Designing a minibinder against a Bacillota AAA family ATPase

The surface covered on this AAA family ATPase consisted of an exposed beta strand, its flanking loops and a nearby helix. The 79-residue minibinder paired its third strand with the target's strand and laid its helix alongside.

Target sequence: MEFIQSEKMKRSEYFNIMIYAKPGAGKTTTVKYLEGKKLMLDCDGTSKVLSGLPNITIATLDPRNPVQKMADFYGYAKKHAEEYDNVVIDNLSHYQKVWLMFNGRNTKSGQPELQHYGIFDTHLIDLISVFNNLPNTNIVYTAWENTRQIQMESGQLYNQFLPDIREKVVN

Starting binder: RERRRERRRRRVERIYVDEDGDIESIEFEFDDLKIKVFRKRPKDDDDEDDEDRRRRRRRFIAQMRRFIRRVRREMRRRR

This is the structural model for those sequences.
């Protein structure tokens, strides 16, 4: 007969979170209210508001090579997911901007073109899918409210589930 | 026009469930934030009875509501 103390049992519920904010709404500071240890990719340089807080480890997106830095961050998160209660990507809207400027830099105009937006859409679907599947950690994304593509990808992930029965709970 | 008072104090909570009645996701909307929370489902085969399922569901909702209350408190302190 085996006995296990209740505090040693693994019973955590994990979740994936999308936080959409209007400009100036302080979405980065909401990260401080996530419980537990946090691993964060800071895509737009606003993480200084989190300076001095315990239990947060921050990597900064490299605008000179954002694709490689994101891949490096995923590799680290995949290896260390059980060490962190939350993996945070702050902010997908800014990541899109940096990604587009990087991948559009060699065009004749020096600007991203329509095809780059389509390639990013596919990339974003894959990115969200691989992060969402990291085990034993919550995945948290922030974005500006008006970033339509990110809102659509969030909806696509939701639509992977069967039709819902809506239940509204009001406090 | 009759909804103008509710919009000033609008607070939205929507709960989406699957065919088995398990919570798939919760959506919160307040002030300048919209937060969509998706439950990660472990790949376990669940012979969970109805009482255990209801208990797990209550814990999930409570956890999310605690997080949301902390965020709302912060947003109110800032303005």
């Amino acid at each position: 007969m085996e006995f296990i103390q209740s505090e040693k049992m693994k019973r955590s519920e994990y979740f994936n979170i999308m936080i959409y904010a209007k400009p100036g709404a302080g979405k980065t500071t909401t990260v401080k209210y996530l419980e537990g240890k946090k691993l964060m990719l800071d895509c737009d340089g606003t993480s200084k508001v989190l300076s001095g807080l315990p239990n947060i480890t921050i990597a900064t997106l490299d605008p000179r090579n954002p694709v490689q830095k994101m891949a490096d961050f995923y590799g680290y998160a995949k290896k260390h997911a059980e060490e962190y209660d939350n993996v945070v990507i702050d902010n997908l809207s800014h990541y899109q901007k940096v990604w587009l400027m990087f991948n559009g830099r060699n065009t004749k105009s020096g600007q991203p073109e329509l095809q780059h937006y389509g390639i990013f859409d596919t990339h974003l679907i894959d990115l969200i899918s691989v992060f969402n599947n990291l085990p034993n950690t919550n995945i948290v994304y922030t974005a500006w409210e008006n970033t339509r593509q990110i809102q659509m990808e969030s909806g696509q992930l939701y639509n992977q589930f069967l039709p819902d029965i809506r239940e509204k709970v009001v406090n | 026009r009759e909804r103008r008072r509710e919009r000033r104090r609008r607070r939205v909570e929507r709960i989406y469930v699957d065919e088995d009645g398990d919570i798939e996701s919760i959506e919160f909307e307040f002030d300048d934030l919209k937060i969509k929370v998706f439950r990660k489902r472990p790949k376990d085969d669940d012979d969970e009875d109805d009482e255990d399922r209801r208990r797990r569901r209550r814990r999930f909702i409570a956890q999310m509501r605690r997080f949301i209350r902390r965020v709302r408190r912060e947003m109110r302190r800032r303005r």

All structures and binding changes here were computed, not measured in a lab. Each variant was made from, and compared with, the best binder so far (the parent).

1. The loop changes p.Asp32Glu and p.Lys40Met flanked the third strand. Asp32 had paired with target Lys22, while Lys40 had hydrogen-bonded to the target backbone at Tyr14, Asn132, Leu134 and Thr137. Predicted binding seemed weaker, so the parent stayed. The pose shifted, Glu32 made only glancing contact, and Met40 rested on target Glu13. Losing lysine's bonds plausibly hurt, though neither change was isolated.

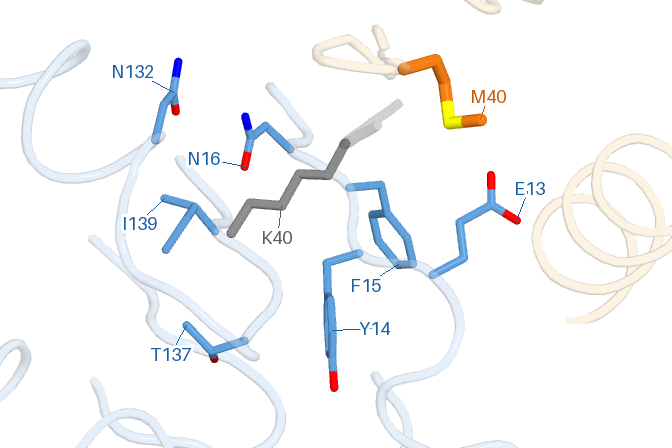
Binder p.Lys40Met (old side chain gray, new orange), with target Glu13, Tyr14, Asn132 and Thr137 in blue. Throughout, dashed lines are the polar contacts of just the one model drawn; the text counts only contacts that most of the models share.

2. The strand changes p.Glu24Ala and p.Lys34Glu replaced a glutamate without steady contacts and a lysine lying against target Tyr20. In the models, this variant bound about as favorably as the parent, which was retained. Glu34 lost the packing but kept its backbone bond to Tyr20, perhaps the more important interaction.

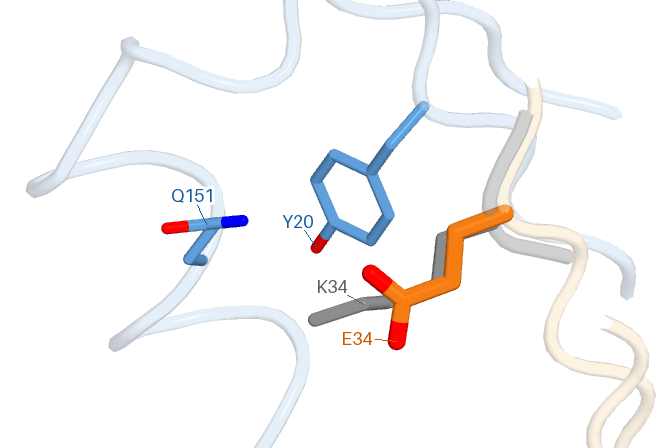
Binder p.Lys34Glu with target Tyr20 and Gln151.

3. With p.Glu19Ile and p.Phe60Leu, a free loop residue changed alongside a helix residue touching target Phe15. Predicted affinity fell, and both were dropped. Leu60 still met Phe15, and Ile19 grazed target Asp164 and Lys168, leaving no clear explanation.

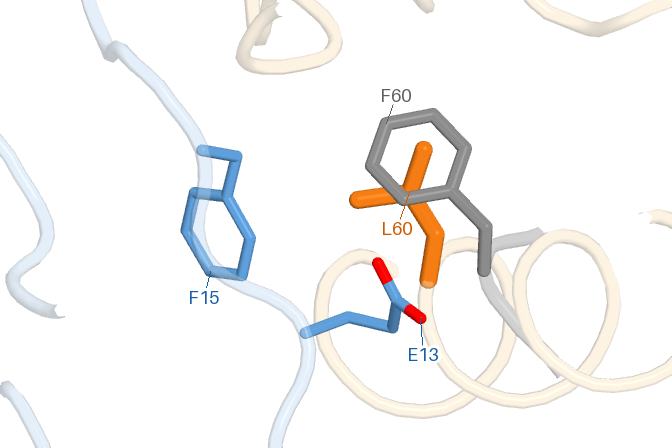
Binder p.Phe60Leu with target Glu13 and Phe15.

4. Next came p.Phe38Arg in the third strand and p.Met64Ile in the helix, at contacts with target Asn16 and Phe15, respectively. The modelled variant appeared to bind more strongly and became the parent. Arg38 kept the backbone bond to Asn16 and reached target Tyr158 and Leu162, while Ile64 stayed on Phe15. Arginine's reach or isoleucine's branched shape may have helped.

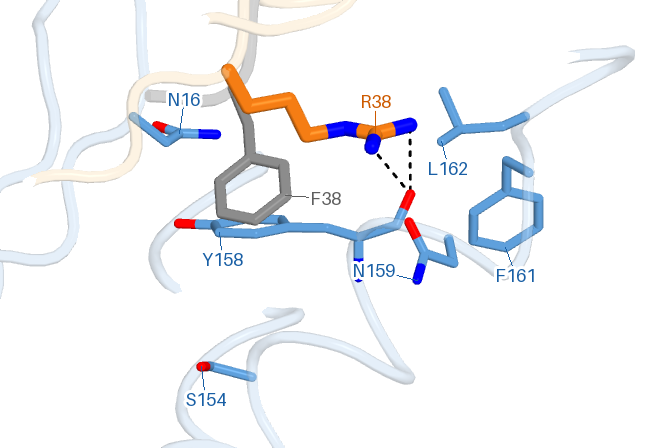
Binder p.Phe38Arg with target Asn16, Tyr158 and Leu162.

5. In the third strand, p.Leu33Gln and p.Val37Pro replaced a leucine against target Ala21 and a valine against target Phe15 and Ile17. Computed binding was far less favorable, and the variant was discarded. No reliable pose emerged. Proline lacks a backbone NH and may have distorted the strand, while glutamine sacrificed a hydrophobic side chain.

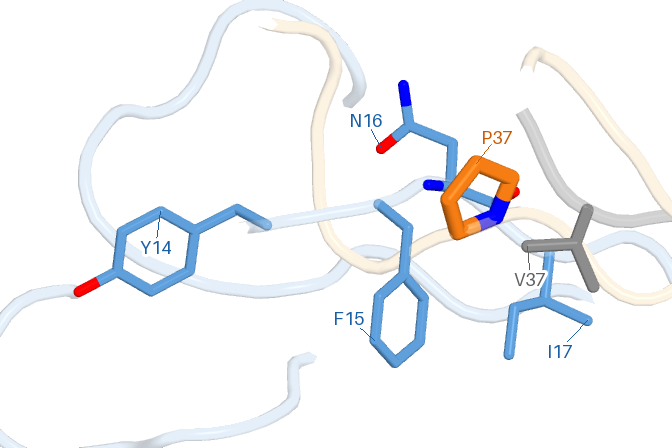
Binder p.Val37Pro laid onto the parent's pose, with target Phe15 and Ile17.

6. The loop changes p.Glu6Arg and p.Arg41Pro removed little contact, as only Arg41 had brushed target Phe161. Predicted affinity was essentially flat, and the parent stayed. Neither new residue engaged the target steadily, suggesting tolerant positions.

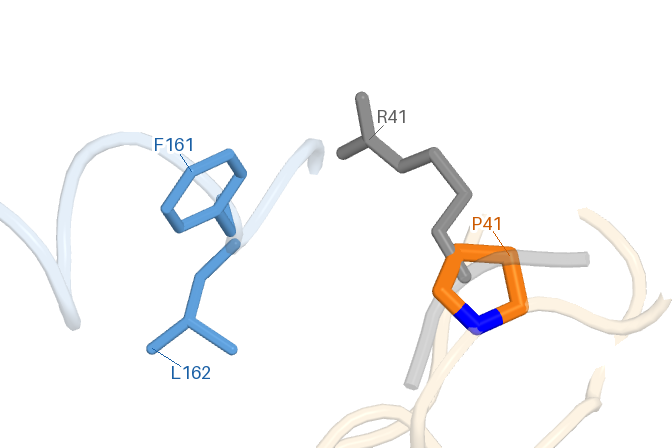
Binder p.Arg41Pro with target Phe161 and Leu162.

7. The helix received p.Phe67Met and p.Val71Tyr. Phe67 had touched target Ile19, Tyr33 and Leu34, and Val71 target Thr30 and Tyr33. Predicted binding seemed about as strong, so neither was kept. In a shifted pose, Met67 met target Thr30 and Tyr33, and Tyr71 hydrogen-bonded to the target's Ala25 backbone. Gains may have offset losses, including binder Arg56's salt bridge to target Glu13.

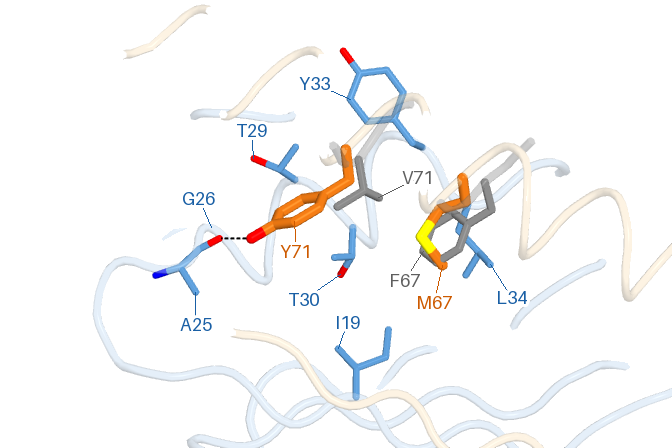
Binder p.Phe67Met and p.Val71Tyr with target Ala25, Thr30, Tyr33 and Leu34.

8. The pair p.Arg5His and p.Glu13Ile altered a free loop position and a first-strand residue backbone-bonded to target Val170. The modelled complex was about as favorable, leaving the parent in place. Neither replacement made steady contact, so the Val170 interaction looked dispensable.

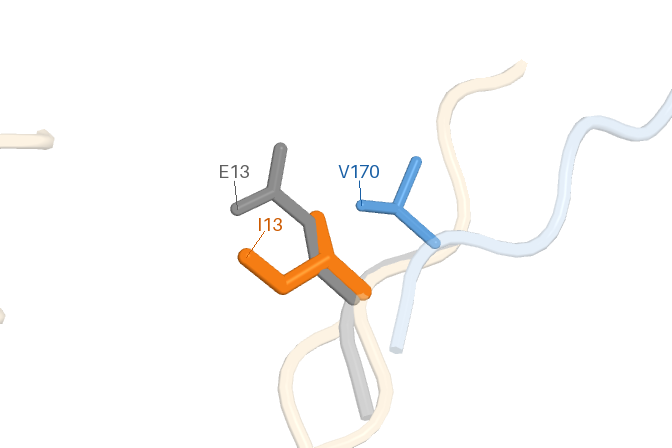
Binder p.Glu13Ile with target Val170.

9. In the loops, p.Asp32Glu returned with p.Asp47Leu. In this parent, Asp32 only skimmed the target around Lys22, and Asp47 had no steady partner. Predicted affinity rose, and both were carried forward. Glu32 settled against Lys22, while Leu47 remained free. The longer acid may have reached that lysine better, but its contribution was not isolated.

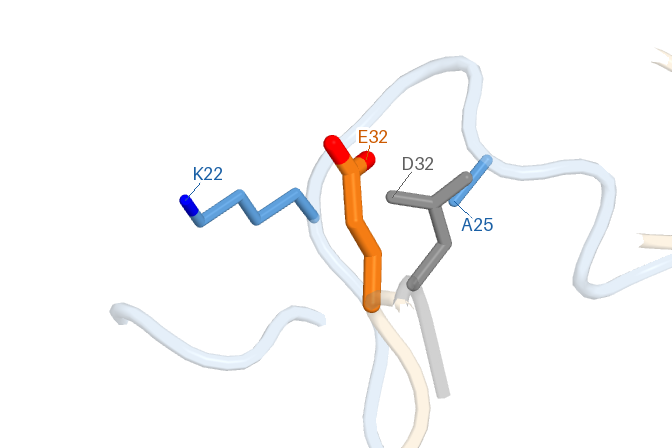
Binder p.Asp32Glu with target Lys22 and Ala25.

10. The changes p.Val17Tyr and p.Glu74Leu affected a first-strand contact with target Arg166 and a helix residue hydrogen-bonded to target Tyr33. The modelled variant appeared to bind less strongly and was dropped. Tyr17 lost contact, and Leu74 lay against target Thr29, Thr30 and Tyr33 without the hydrogen bond. Either loss could have mattered.

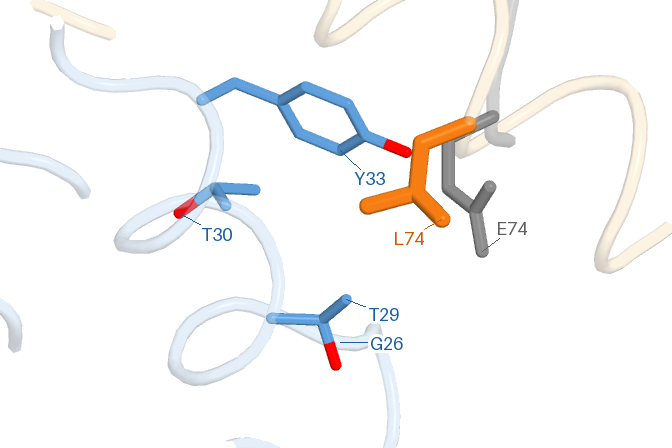
Binder p.Glu74Leu with target Thr29, Thr30 and Tyr33.

11. With p.Glu13Asp and p.Asp18Tyr, the variant altered a strand residue grazing target Lys168 and Val170 and a loop residue grazing target Pro163 and Asp164. Computed binding was less favorable, so the parent stood. Neither new residue held a contact, and binder Lys36 left target Tyr158, possibly an indirect cost.

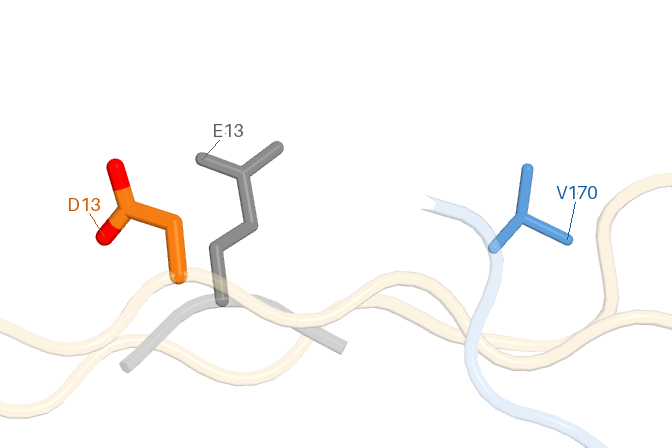
Binder p.Glu13Asp with target Val170.

12. Alone, p.Phe67Ser replaced the helix's ring against target Tyr33 and Leu34. Predicted affinity dropped sharply, and the change was rejected. Ser67 still touched Tyr33 and bonded to its backbone, but the pose shifted and contacts with target Tyr158, Ile165 and Glu167 disappeared. This patch probably needed hydrophobic bulk, which methionine had preserved.

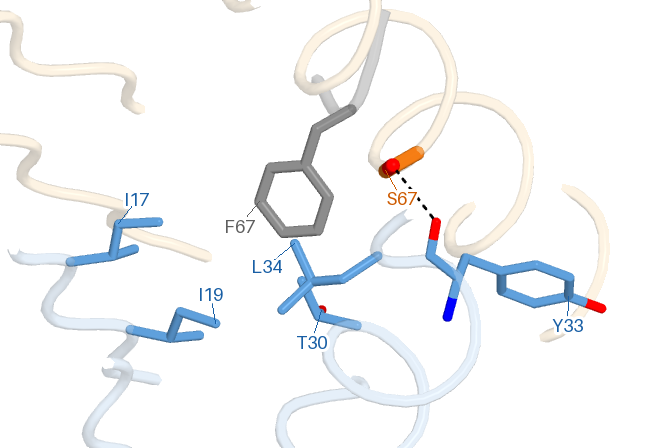
Binder p.Phe67Ser with target Ile19, Tyr33 and Leu34.

13. Then p.Arg1His and p.Leu33Asp changed the free N-terminus and the strand residue against target Ala21. Predicted binding seemed weaker, and the parent stayed. Asp33 still touched Ala21, but the binder shifted, gaining salt bridges to target Lys22 and Arg11 while losing contacts with Tyr158 and Glu167. A charge beside nonpolar alanine was plausibly unfavorable.

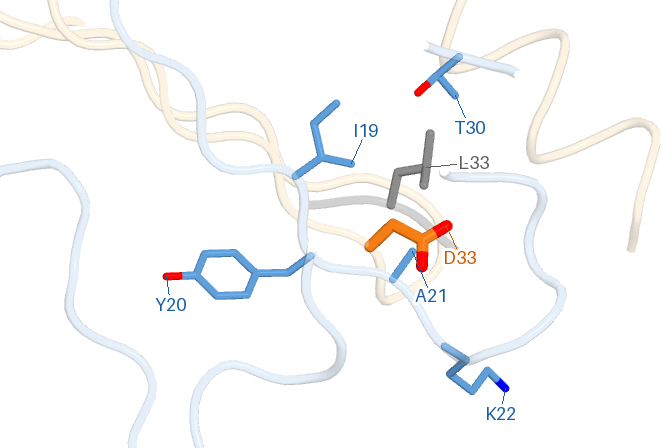
Binder p.Leu33Asp with target Ile19, Ala21 and Lys22.

14. The next pair was p.Val37Ile and p.Arg78Ala. Strand residue Val37 had contacted target Phe15, Ile17 and Tyr158, while helix residue Arg78 had skimmed the target near Thr29. The modelled variant bound less favorably and was set aside. Ile37 kept Phe15 and Ile17 but lost a backbone hydrogen bond to Tyr158, and Ala78 had no steady contact. Extra bulk at 37 or the missing arginine could have been responsible.

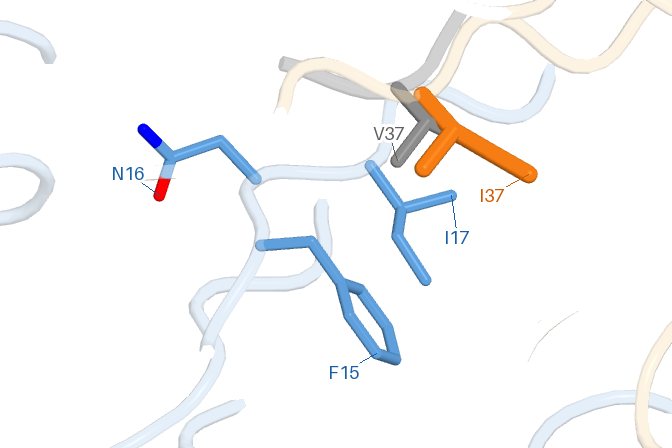
Binder p.Val37Ile with target Phe15 and Ile17.

15. By itself, p.Phe60Gly removed a helix side chain lying against target Glu13 and Phe15. Predicted affinity went up, making this the parent. Gly60 hardly touched the target, but the pose shifted, bringing binder Arg39 against target Phe15 and binder Arg56 against target Lys10 and Ser12, although some other bonds were lost. Glycine perhaps allowed a reseating that phenylalanine and leucine obstructed.

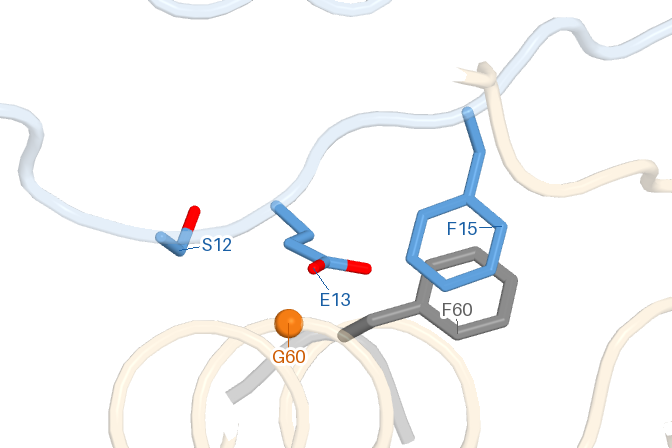
Binder p.Phe60Gly, with the old binder laid onto the new pose beside target Ser12, Glu13 and Phe15.

16. In the first strand, p.Glu13Val and p.Arg14Tyr replaced residues that had brushed target Asn171. Predicted binding appeared weaker, and neither was kept. Neither replacement made steady contact, and binder Phe67 lost target Thr30, but the cause remained unclear.

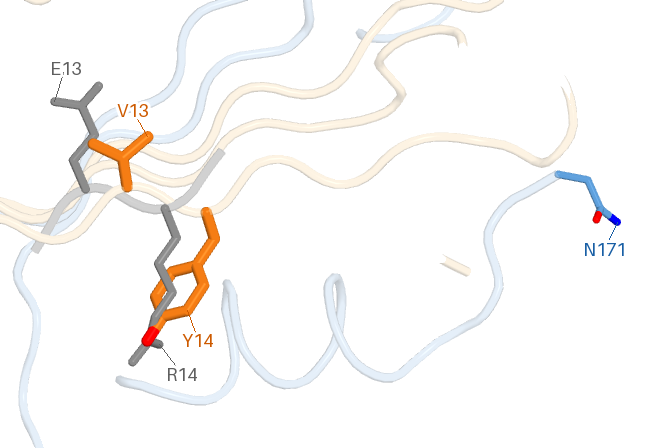
Binder p.Glu13Val and p.Arg14Tyr with target Asn171.

The best design overall carried p.Asp32Glu, p.Phe38Arg, p.Asp47Leu, p.Phe60Gly and p.Met64Ile, and was predicted to bind far better than the starting binder.

Final binder: RERRRERRRRRVERIYVDEDGDIESIEFEFDELKIKVRRKRPKDDDLEDDEDRRRRRRRGIAQIRRFIRRVRREMRRRR

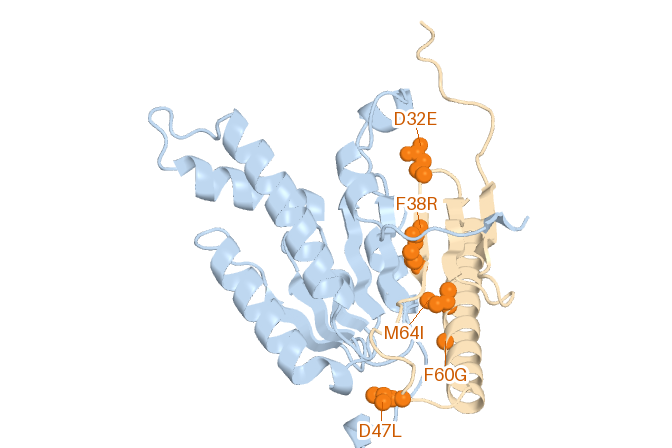
The final complex, with the target pale blue, the binder pale orange and the changed side chains as orange spheres.

For this target, the predictions favored backbone pairing from binder positions 32, 34, 36, 38 and 40 along target Lys22 to Tyr14. The preferred side chains were leucine at 33, valine at 37 against target Phe15 and Ile17, and lysine at 40 to bond with the target backbone. Binder Glu32, Arg38 and Ile64 also belonged to improved variants, but all these preferences came from paired changes.

On the binder helix, single changes gave clearer evidence: the predictions favored glycine at 60 and a large hydrophobic residue at 67 against target Tyr33 and Leu34. More tentatively, they favored a hydrogen-bonding glutamate at 74. The things to avoid were a small polar residue at 67 and, probably, proline within the pairing strand, a polar or charged residue at 33, and loss of the lysine at 40.